How does a small protein hold on to a surface that is part exposed backbone, part hydrophobic patch and part charge? The site on this target, a DUF5130 family protein from Actinomycetota (possibly a single domain of it), sets a strand edge that offers hydrogen bonds beside a helix rich in alanine and leucine, with charged side chains around the rim.

The target sequence is: MLAGDSLTTDDVERIEVTVARERARCGVDFSVYVGALEQGRDTALALHAELGEAADDAVLVAVDPGARSTEIVTGAKARRWVDDRACALAALAMISSLSGGDLVGGICHGLTTLGDQARHPQALHTDQP

The starting design, an 81-residue minibinder, is: SPSRSPRARIDWDDEEAARALAAKAKAILEEGEEEAEVSLEGPSREKIESFARFLRDNLNLDYKIRQEGDEFVVRLRRRPQ

Computed backbone of the complex, before any changes:
């Protein structure tokens, strides 16, 4: 889910394509938020909880461009496949692009890193027997 | 167990410090170097240390910061655990 004042339609599409690609690669649901995180961590946790029944299987990548901060939140089941180290590596990977002013590139680098670092819980469907 | 929050938070409000430290952190984490060092002019000690603490707390990299004239020199070191 995307929310942000400064994203163009093309920006949103780039992010959504990347989300779909990484989900297909590693089996983890990714959600993206761009906008204010007024209570920082607590806001990111609330946004993740708003995913409802999907929250446990989801990883939220939240970027506040105004505050220049990033939060990654993993659902309880998603945490089995995307651990805290994977999240930290993804956050780190985003910095090169974010610090150069490339918001969308940063987000996509983070998503790609999460997919790369994920253990493969169900990365591919079982083949038909 | 309390306090196990499954997330990463990173601030990059000083873009120069964040970029430089991230590059050195990646050299250690991805290339197996035991140490890396970078000199920074401009960023405040506070902004440098904020990012360095993220690296220590989340990626197990020790750091030291020293001042040499108008620069801060940051050394990062891998800590096997």
């Amino acid at each position: 889910m995307l929310a942000g004042d400064s994203l163009t339609t093309d920006d949103v599409e780039r992010i959504e394509v990347t989300v779909a690609r990484e989900r297909a690669r590693c089996g983890v649901d990714f959600s993206v938020y761009v906008g204010a995180l007024e209570q920082g961590r607590d806001t990111a946790l609330a946004l993740h909880a708003e995913l409802g029944e999907a929250a446990d299987d989801a990883v939220l990548v939240a970027v506040d461009p105004g505050a220049r901060s990033t939060e990654i939140v993993t659902g309880a089941k998603a945490r089995r496949w995307v651990d805290d180290r994977a999240c930290a590596l993804a956050a780190l990977a985003m910095i090169s692009s974010l610090s150069g002013g490339d918001l969308v590139g940063g987000i996509c680098h983070g998503l790609t890193t999460l997919g790369d670092q994920a253990r493969h819980p169900q990365a591919l469907h079982t083949d038909q027997p | 167990s309390p306090s196990r929050s499954p997330r990463a938070r990173i601030d990059w409000d000083d873009e120069e410090a964040a970029r430089a430290l991230a590059a050195k952190a990646k050299a250690i984490l991805e290339e197996g170097e035991e140490e890396a060092e970078v000199s920074l002019e401009g960023p405040s000690r506070e902004k440098i240390e904020s990012f360095a603490r993220f690296l220590r707390d989340n990626l197990n990299l020790d750091y030291k910061i020293r001042q040499e004239g108008d620069e801060f020199v940051v050394r990062l070191r891998r800590r096997p655990q």

The binder's first strand pairs with the target's strand at T70 and I72, while two binder helices cover the target's helix around A88, L92 and I95. Every structure and binding effect here is inferred by computation, not observed. Each step makes replacements in the running best, initially the starting design, and is compared with it.

What does K to Y at position 26 do? It scores far below the running best. K26, in the binder's first helix, lies against the target's L92, whereas the tyrosine only grazes the target's L89 and H109. Binder A22 also loses the target's I95. Despite new contacts from binder R19 and L29, the ring seems to unsettle how the helix sits in this version of the interface.

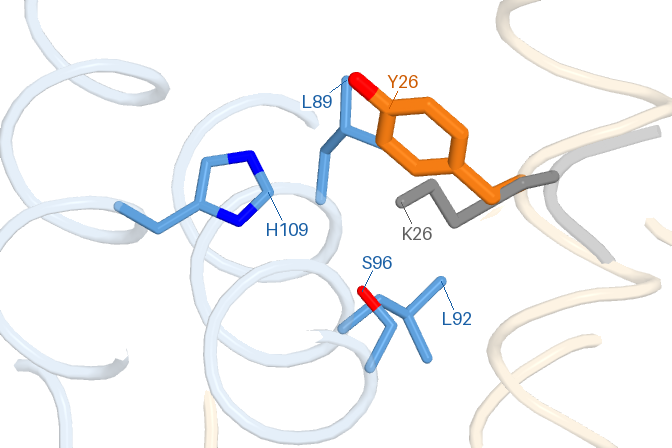
K to Y at position 26 is shown near target L89, L92, S96 and H109, with the old side chain gray, the new one orange and target residues blue. The close-ups each come from a single predicted structure, whose polar contacts are dashed; a bond that most other predictions lack is treated as absent in the text.

How does E to A at position 15 fare? It ranks worse. The binder's glutamate touches the target's R68 and S99 and forms a salt bridge with that arginine. Alanine, short and uncharged, keeps only S99. The loss of reach, charge or both probably accounts for the drop.

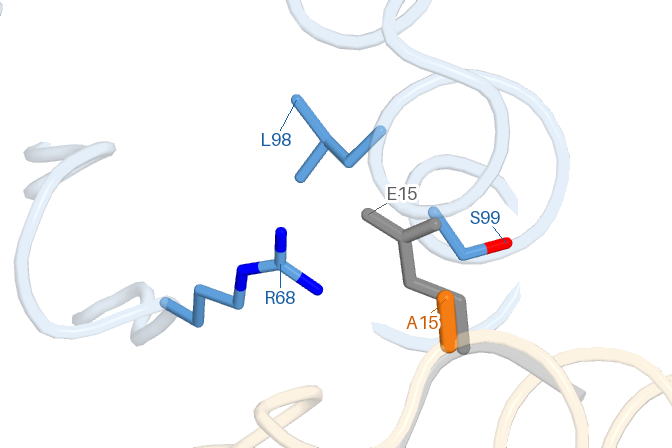
E to A at position 15 appears with target R68, L98 and S99.

What about R to F at position 7? The replacement is predicted to be strongly deleterious. This binder loop arginine sits near the like charge of target R41, but it contacts target V73 and forms a salt bridge with target E71. Phenylalanine turns instead to the target's C87 and A91, and neighboring binder A8 loses its backbone hydrogen bond with target I72. The ring may find hydrophobic company at the expense of strand pairing.

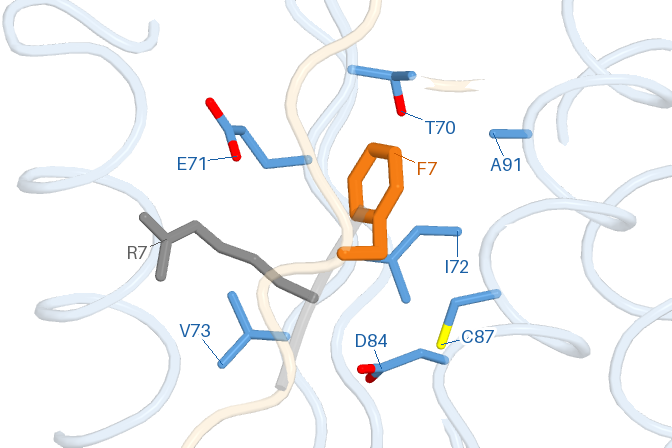
R to F at position 7 is drawn with target E71, I72, V73, C87 and A91.

What follows from L to E at position 29 together with F to L at position 54? The pair ranks far worse. Beforehand, binder L29 skirts the target's R85, L89 and L92, and binder F54 rests on target A88. Afterward the binder cannot be placed reliably, so the new contacts are unknown. A charge near leucines and the loss of a broad ring are both plausible causes, and this step cannot separate them.

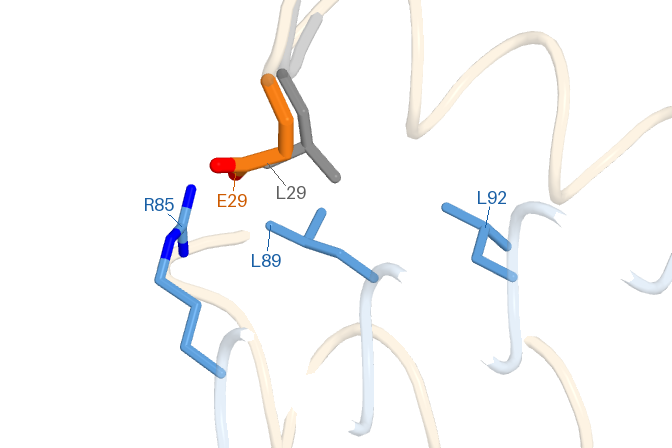
L to E at position 29 is shown by target R85, L89 and L92, with the variant overlaid on the earlier design's pose.

How does A to P at position 8 compare? It is far inferior by the score. Binder A8 makes a backbone hydrogen bond with the target's I72 and touches its C87. Proline keeps C87 and adds target A88, but the hydrogen bond disappears, as does the contact of binder F51 with target L92. Proline has no amide hydrogen to donate, which likely makes it a poor fit for this paired strand.

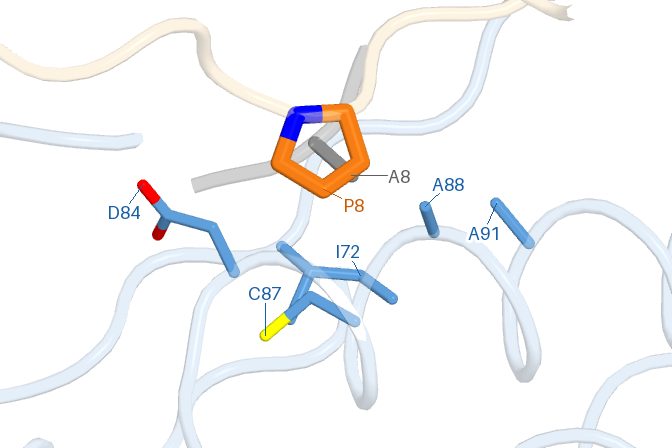
A to P at position 8 appears with target I72, C87 and A88.

What happens with D to P at position 13 and R to K at position 19? This design scores above the start and becomes the running best. Binder D13 only brushes the target's A67 and R68, while P13 meets target I95 and makes backbone hydrogen bonds to target R68 and S99. Position 19 shifts from the target's S99 to its S96. Binder W12 gains target P65, and binder E15 gains target G100 while losing its salt bridge. Proline may fix this loop in a useful shape, though neither replacement can claim the gain alone.

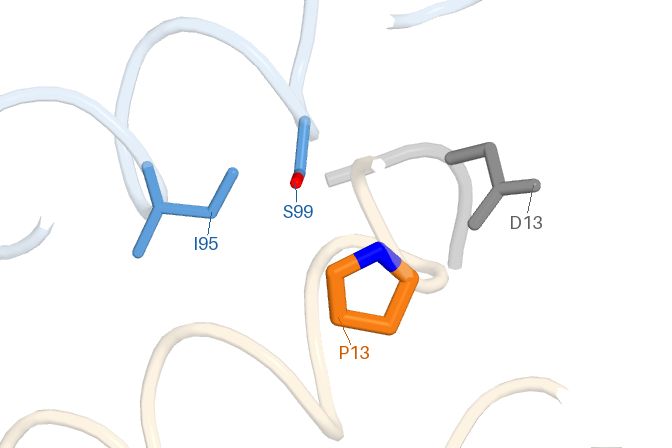
D to P at position 13 is shown with target I95 and S99, the old binder overlaid on the new pose.

What is the effect of R to G at position 7? It is predicted to be beneficial, and the glycine is carried forward. In the running best, binder R7 forms a backbone hydrogen bond with target I72 and a salt bridge with target D84, but lies close to the positive target R79. Glycine reaches D84 through its backbone, and the backbones of binder P6 and A8 gain hydrogen bonds to target R41. Added flexibility and relief from charge repulsion may both help the loop settle.

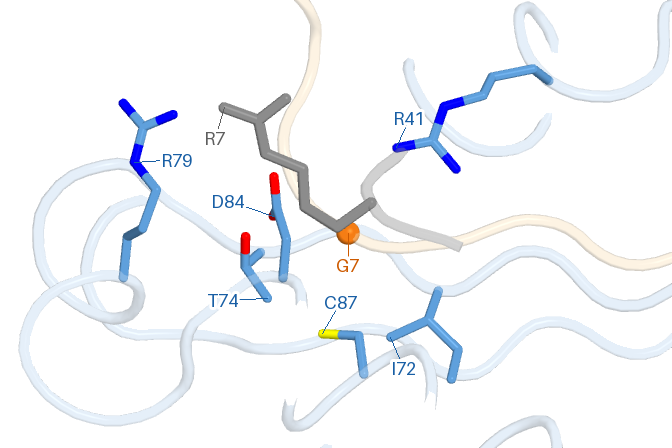
R to G at position 7 is drawn among target R41, I72, R79 and D84.

And L to G at position 29? It scores far below the running best. The binder's leucine has only marginal contact with target R85, L89 and L92, and glycine has no lasting contact at all. That small loss hardly explains the drop, but binder L59 also parts from target L92. L29 may brace the binder's helices, a job that suits glycine poorly because it leaves a cavity and tends to loosen helices.

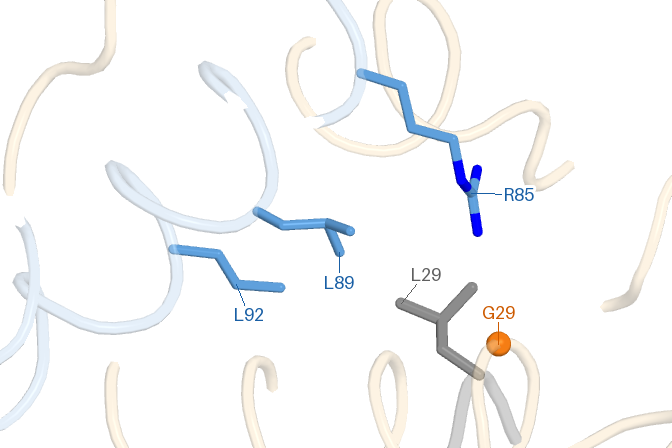
L to G at position 29 appears near target R85, L89 and L92.

Where does I to V at position 10 rank? It ranks better and joins the running best. Both residues pair with the backbone of target T70 and touch target I95, but valine, one carbon smaller, no longer contacts target A91. With no new contact to explain the gain, one can only suggest that a smaller branched side chain fits more easily against the target's helix.

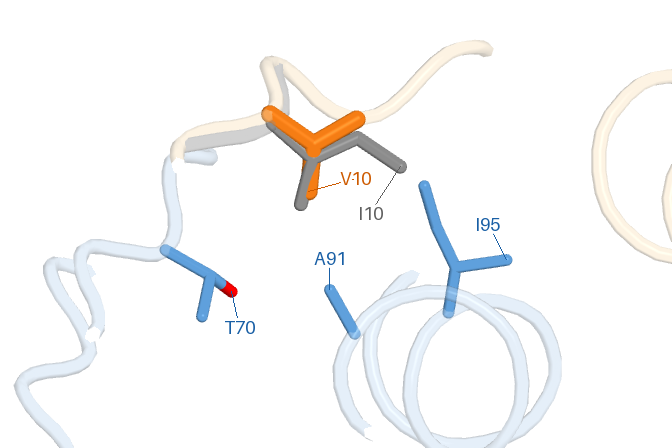
I to V at position 10 is shown with target T70, A91 and I95.

What comes of A to V at position 22 with K to Y at position 26? The combination is predicted to be neutral and is not kept. Valine turns alanine's glancing approach into real contact with the target's L92 and I95, and tyrosine holds L92 as lysine does. However, binder A18 loses I95, binder F51 loses L92, and binder P13 loses its hydrogen bond to target S99. Gains and losses may cancel.

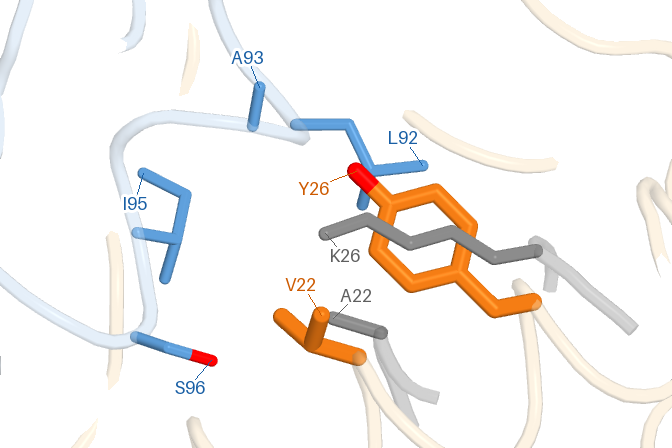
A to V at position 22 and K to Y at position 26 appear with target L92, A93, I95 and S96.

How does K to Y at position 26 fare alone in the current design? It scores about level with the running best, so lysine stays. The tyrosine retains target L92 and adds a hydrogen bond to the backbone of target A93, with no evident reward. In the starting design the same replacement loses L92 and ranks far worse, so its effect appears to depend on the surrounding interface.

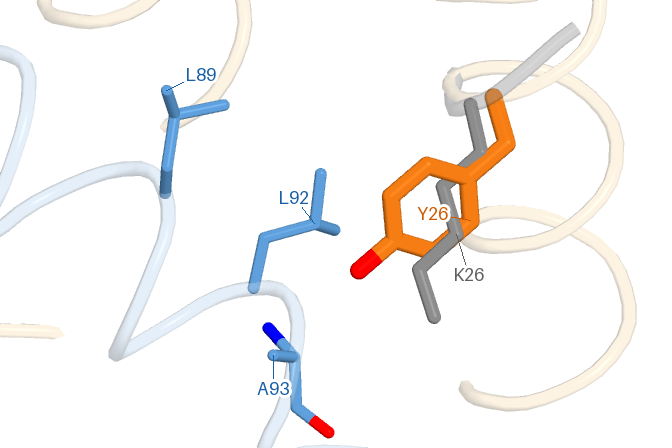
K to Y at position 26 is drawn beside target L89, L92 and A93.

What about A to V at position 22 with K to E at position 47? The ranking hardly moves, and neither is adopted. Valine again meets the target's L92 and I95. Binder K47, in the second helix, has no stable partner on the target, while glutamate forms a salt bridge with target R68. Meanwhile binder W12 loses the target's V63 and P65, and its hydrogen bond to target T70 becomes a simple contact, which may offset the additions.

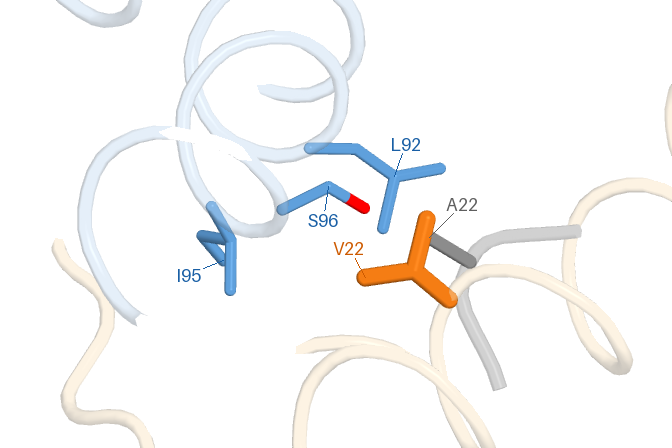
A to V at position 22 is shown with target L92, I95 and S96.

What does G to N at position 7 bring? It is predicted to be strongly deleterious. Asparagine leans on target V73 in place of glycine's backbone hydrogen bond to target D84. Binder P6 and A8 lose their hydrogen bonds to target R41, and P6 also leaves target R79. Together with the arginine and phenylalanine results, this suggests that a side chain here hinders the loop's most favorable path.

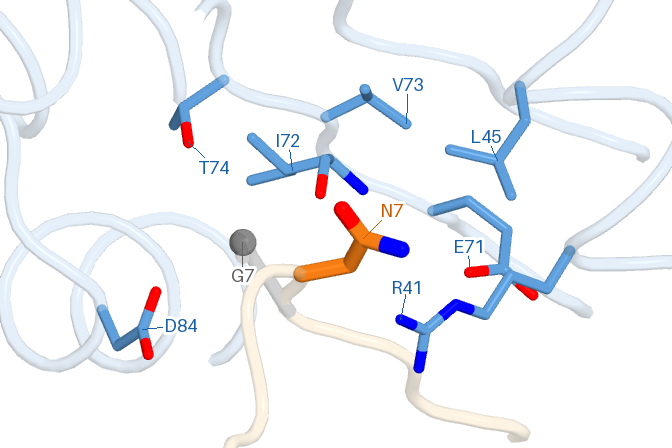
G to N at position 7 appears among target R41, I72, V73 and D84.

How do K to E at position 47 and E to R at position 49 perform together? They are inferior by the score. Binder E47 again gains the salt bridge with target R68, and binder W12 again loses target V63, P65 and the hydrogen bond to T70. Position 49 has no persistent target contact before or after. The contacts do not explain why this pair falls while the earlier pair containing E47 holds level.

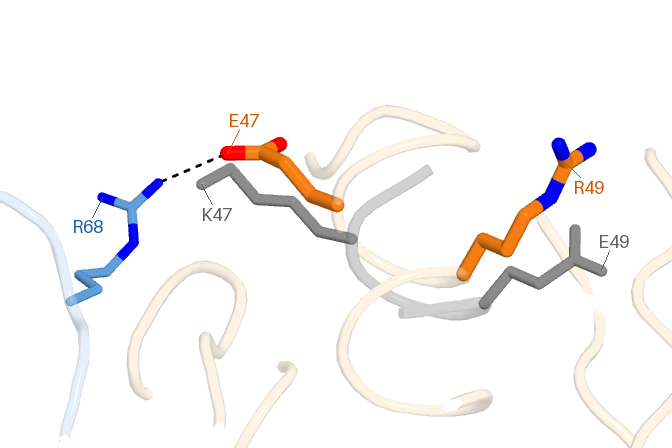
K to E at position 47 and E to R at position 49 are drawn with target R68.

What results from D to S at position 11 with A to V at position 22? The step is predicted to be neutral, leaving the running best unchanged. Both original residues are at the fringe of the interface, whereas serine contacts target S69 and valine contacts target L92 and I95. Binder W12 shows the same losses as in the preceding step. Once more, a design with fuller contact at position 22 earns no advantage.

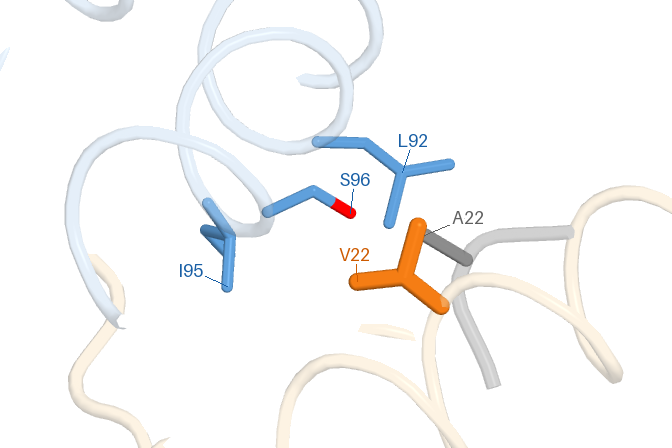
A to V at position 22 appears beside target L92, I95 and S96.

How does S to G at position 5 turn out? It ranks about the same, and serine remains. The binder's serine forms a hydrogen bond with target R41, which glycine merely skims. That bond seems dispensable, perhaps because the backbones of binder P6 and A8 already engage the same arginine.

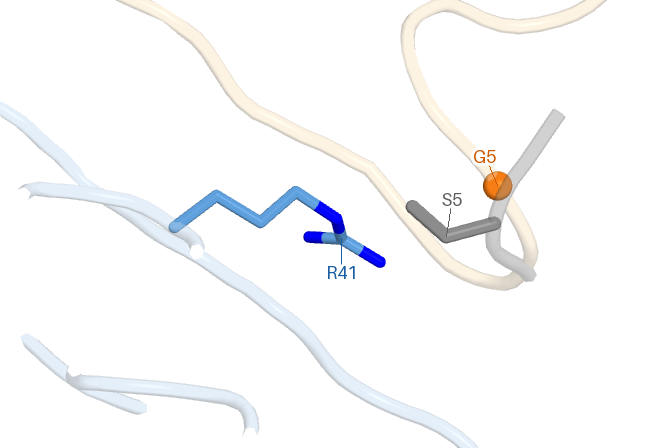
S to G at position 5 is shown next to target R41.

What happens with E to D at position 15? It scores below the running best. The binder's glutamate lies against the target's S99 and G100, and the shorter aspartate gives these up for a salt bridge with target R68. Binder W12 also loses target V63, P65 and its hydrogen bond to T70. Since alanine ranks worse too, and aspartate preserves the charge, glutamate's length probably matters.

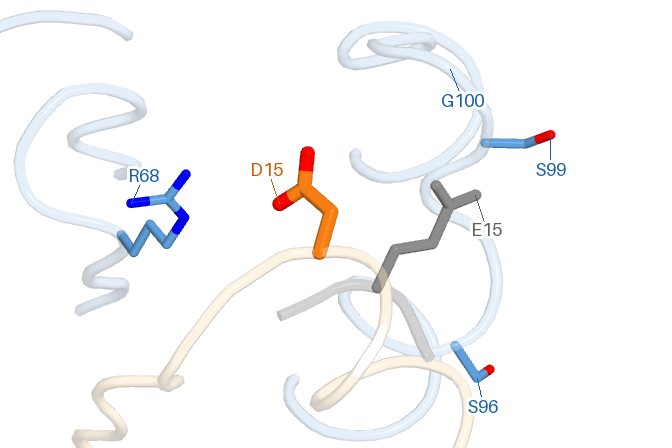
E to D at position 15 is drawn with target R68, S96, S99 and G100.

And F to L at position 51 with F to M at position 54? The design ranks far worse. In the binder's second helix, F51 spans the target's L92 and I95, and F54 covers the target's A88 and A91. Leucine keeps only I95 and methionine only A88, while binder W12 and P13 lose hydrogen bonds to target T70 and R68, respectively. The rings likely fill this space better than the aliphatic side chains, though their separate shares are unknown.

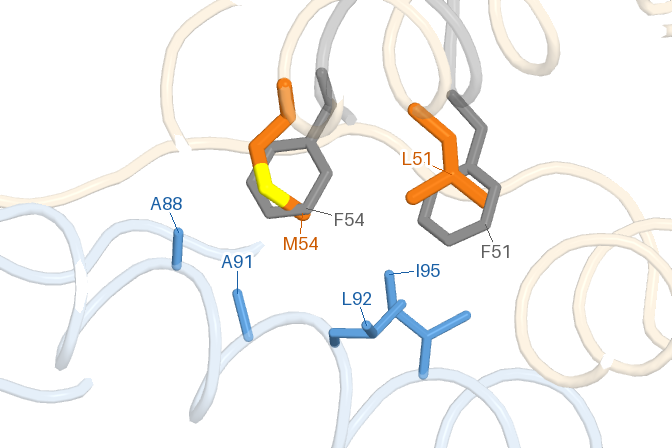
F to L at position 51 and F to M at position 54 appear with target A88, A91, L92 and I95.

Which design ranks best overall? It carries R to G at position 7, I to V at position 10, D to P at position 13 and R to K at position 19. It scores far above the start, and its interface is predicted with confidence.

Its sequence is: SPSRSPGARVDWPDEEAAKALAAKAKAILEEGEEEAEVSLEGPSREKIESFARFLRDNLNLDYKIRQEGDEFVVRLRRRPQ

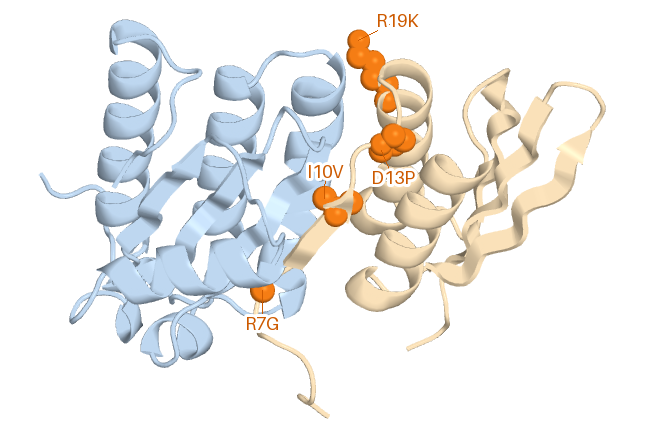
The whole final complex has the target in pale blue, the binder in pale orange and the side chains that differ from the start as orange spheres.

What, then, does this target want from a binder? Along the strand edge, the predictions favor backbone pairing, with binder A8 opposite target I72 and a compact, branched V10 opposite target T70. Ahead of that strand they favor glycine at position 7, with the nearby backbone bonding to the target's R41 and D84. Beyond it, the large binder W12 sits among the target's V63, P65, I95 and L98, P13 and K19 are favored as a pair, and position 15 prefers the longer glutamate to aspartate or alanine.

Over the target's helix, from A88 to I95, the predictions favor hydrophobic cover from the binder's aromatic pair F51 and F54 and from its L59, with leucine kept at position 29 as likely support. They argue against proline at position 8, the side chains tried at position 7, glycine at position 29 and replacing both phenylalanines. Designs that add bulk at positions 22 and 26, or a new salt bridge to target R68 while W12 loses contacts, bring no predicted gain in binding.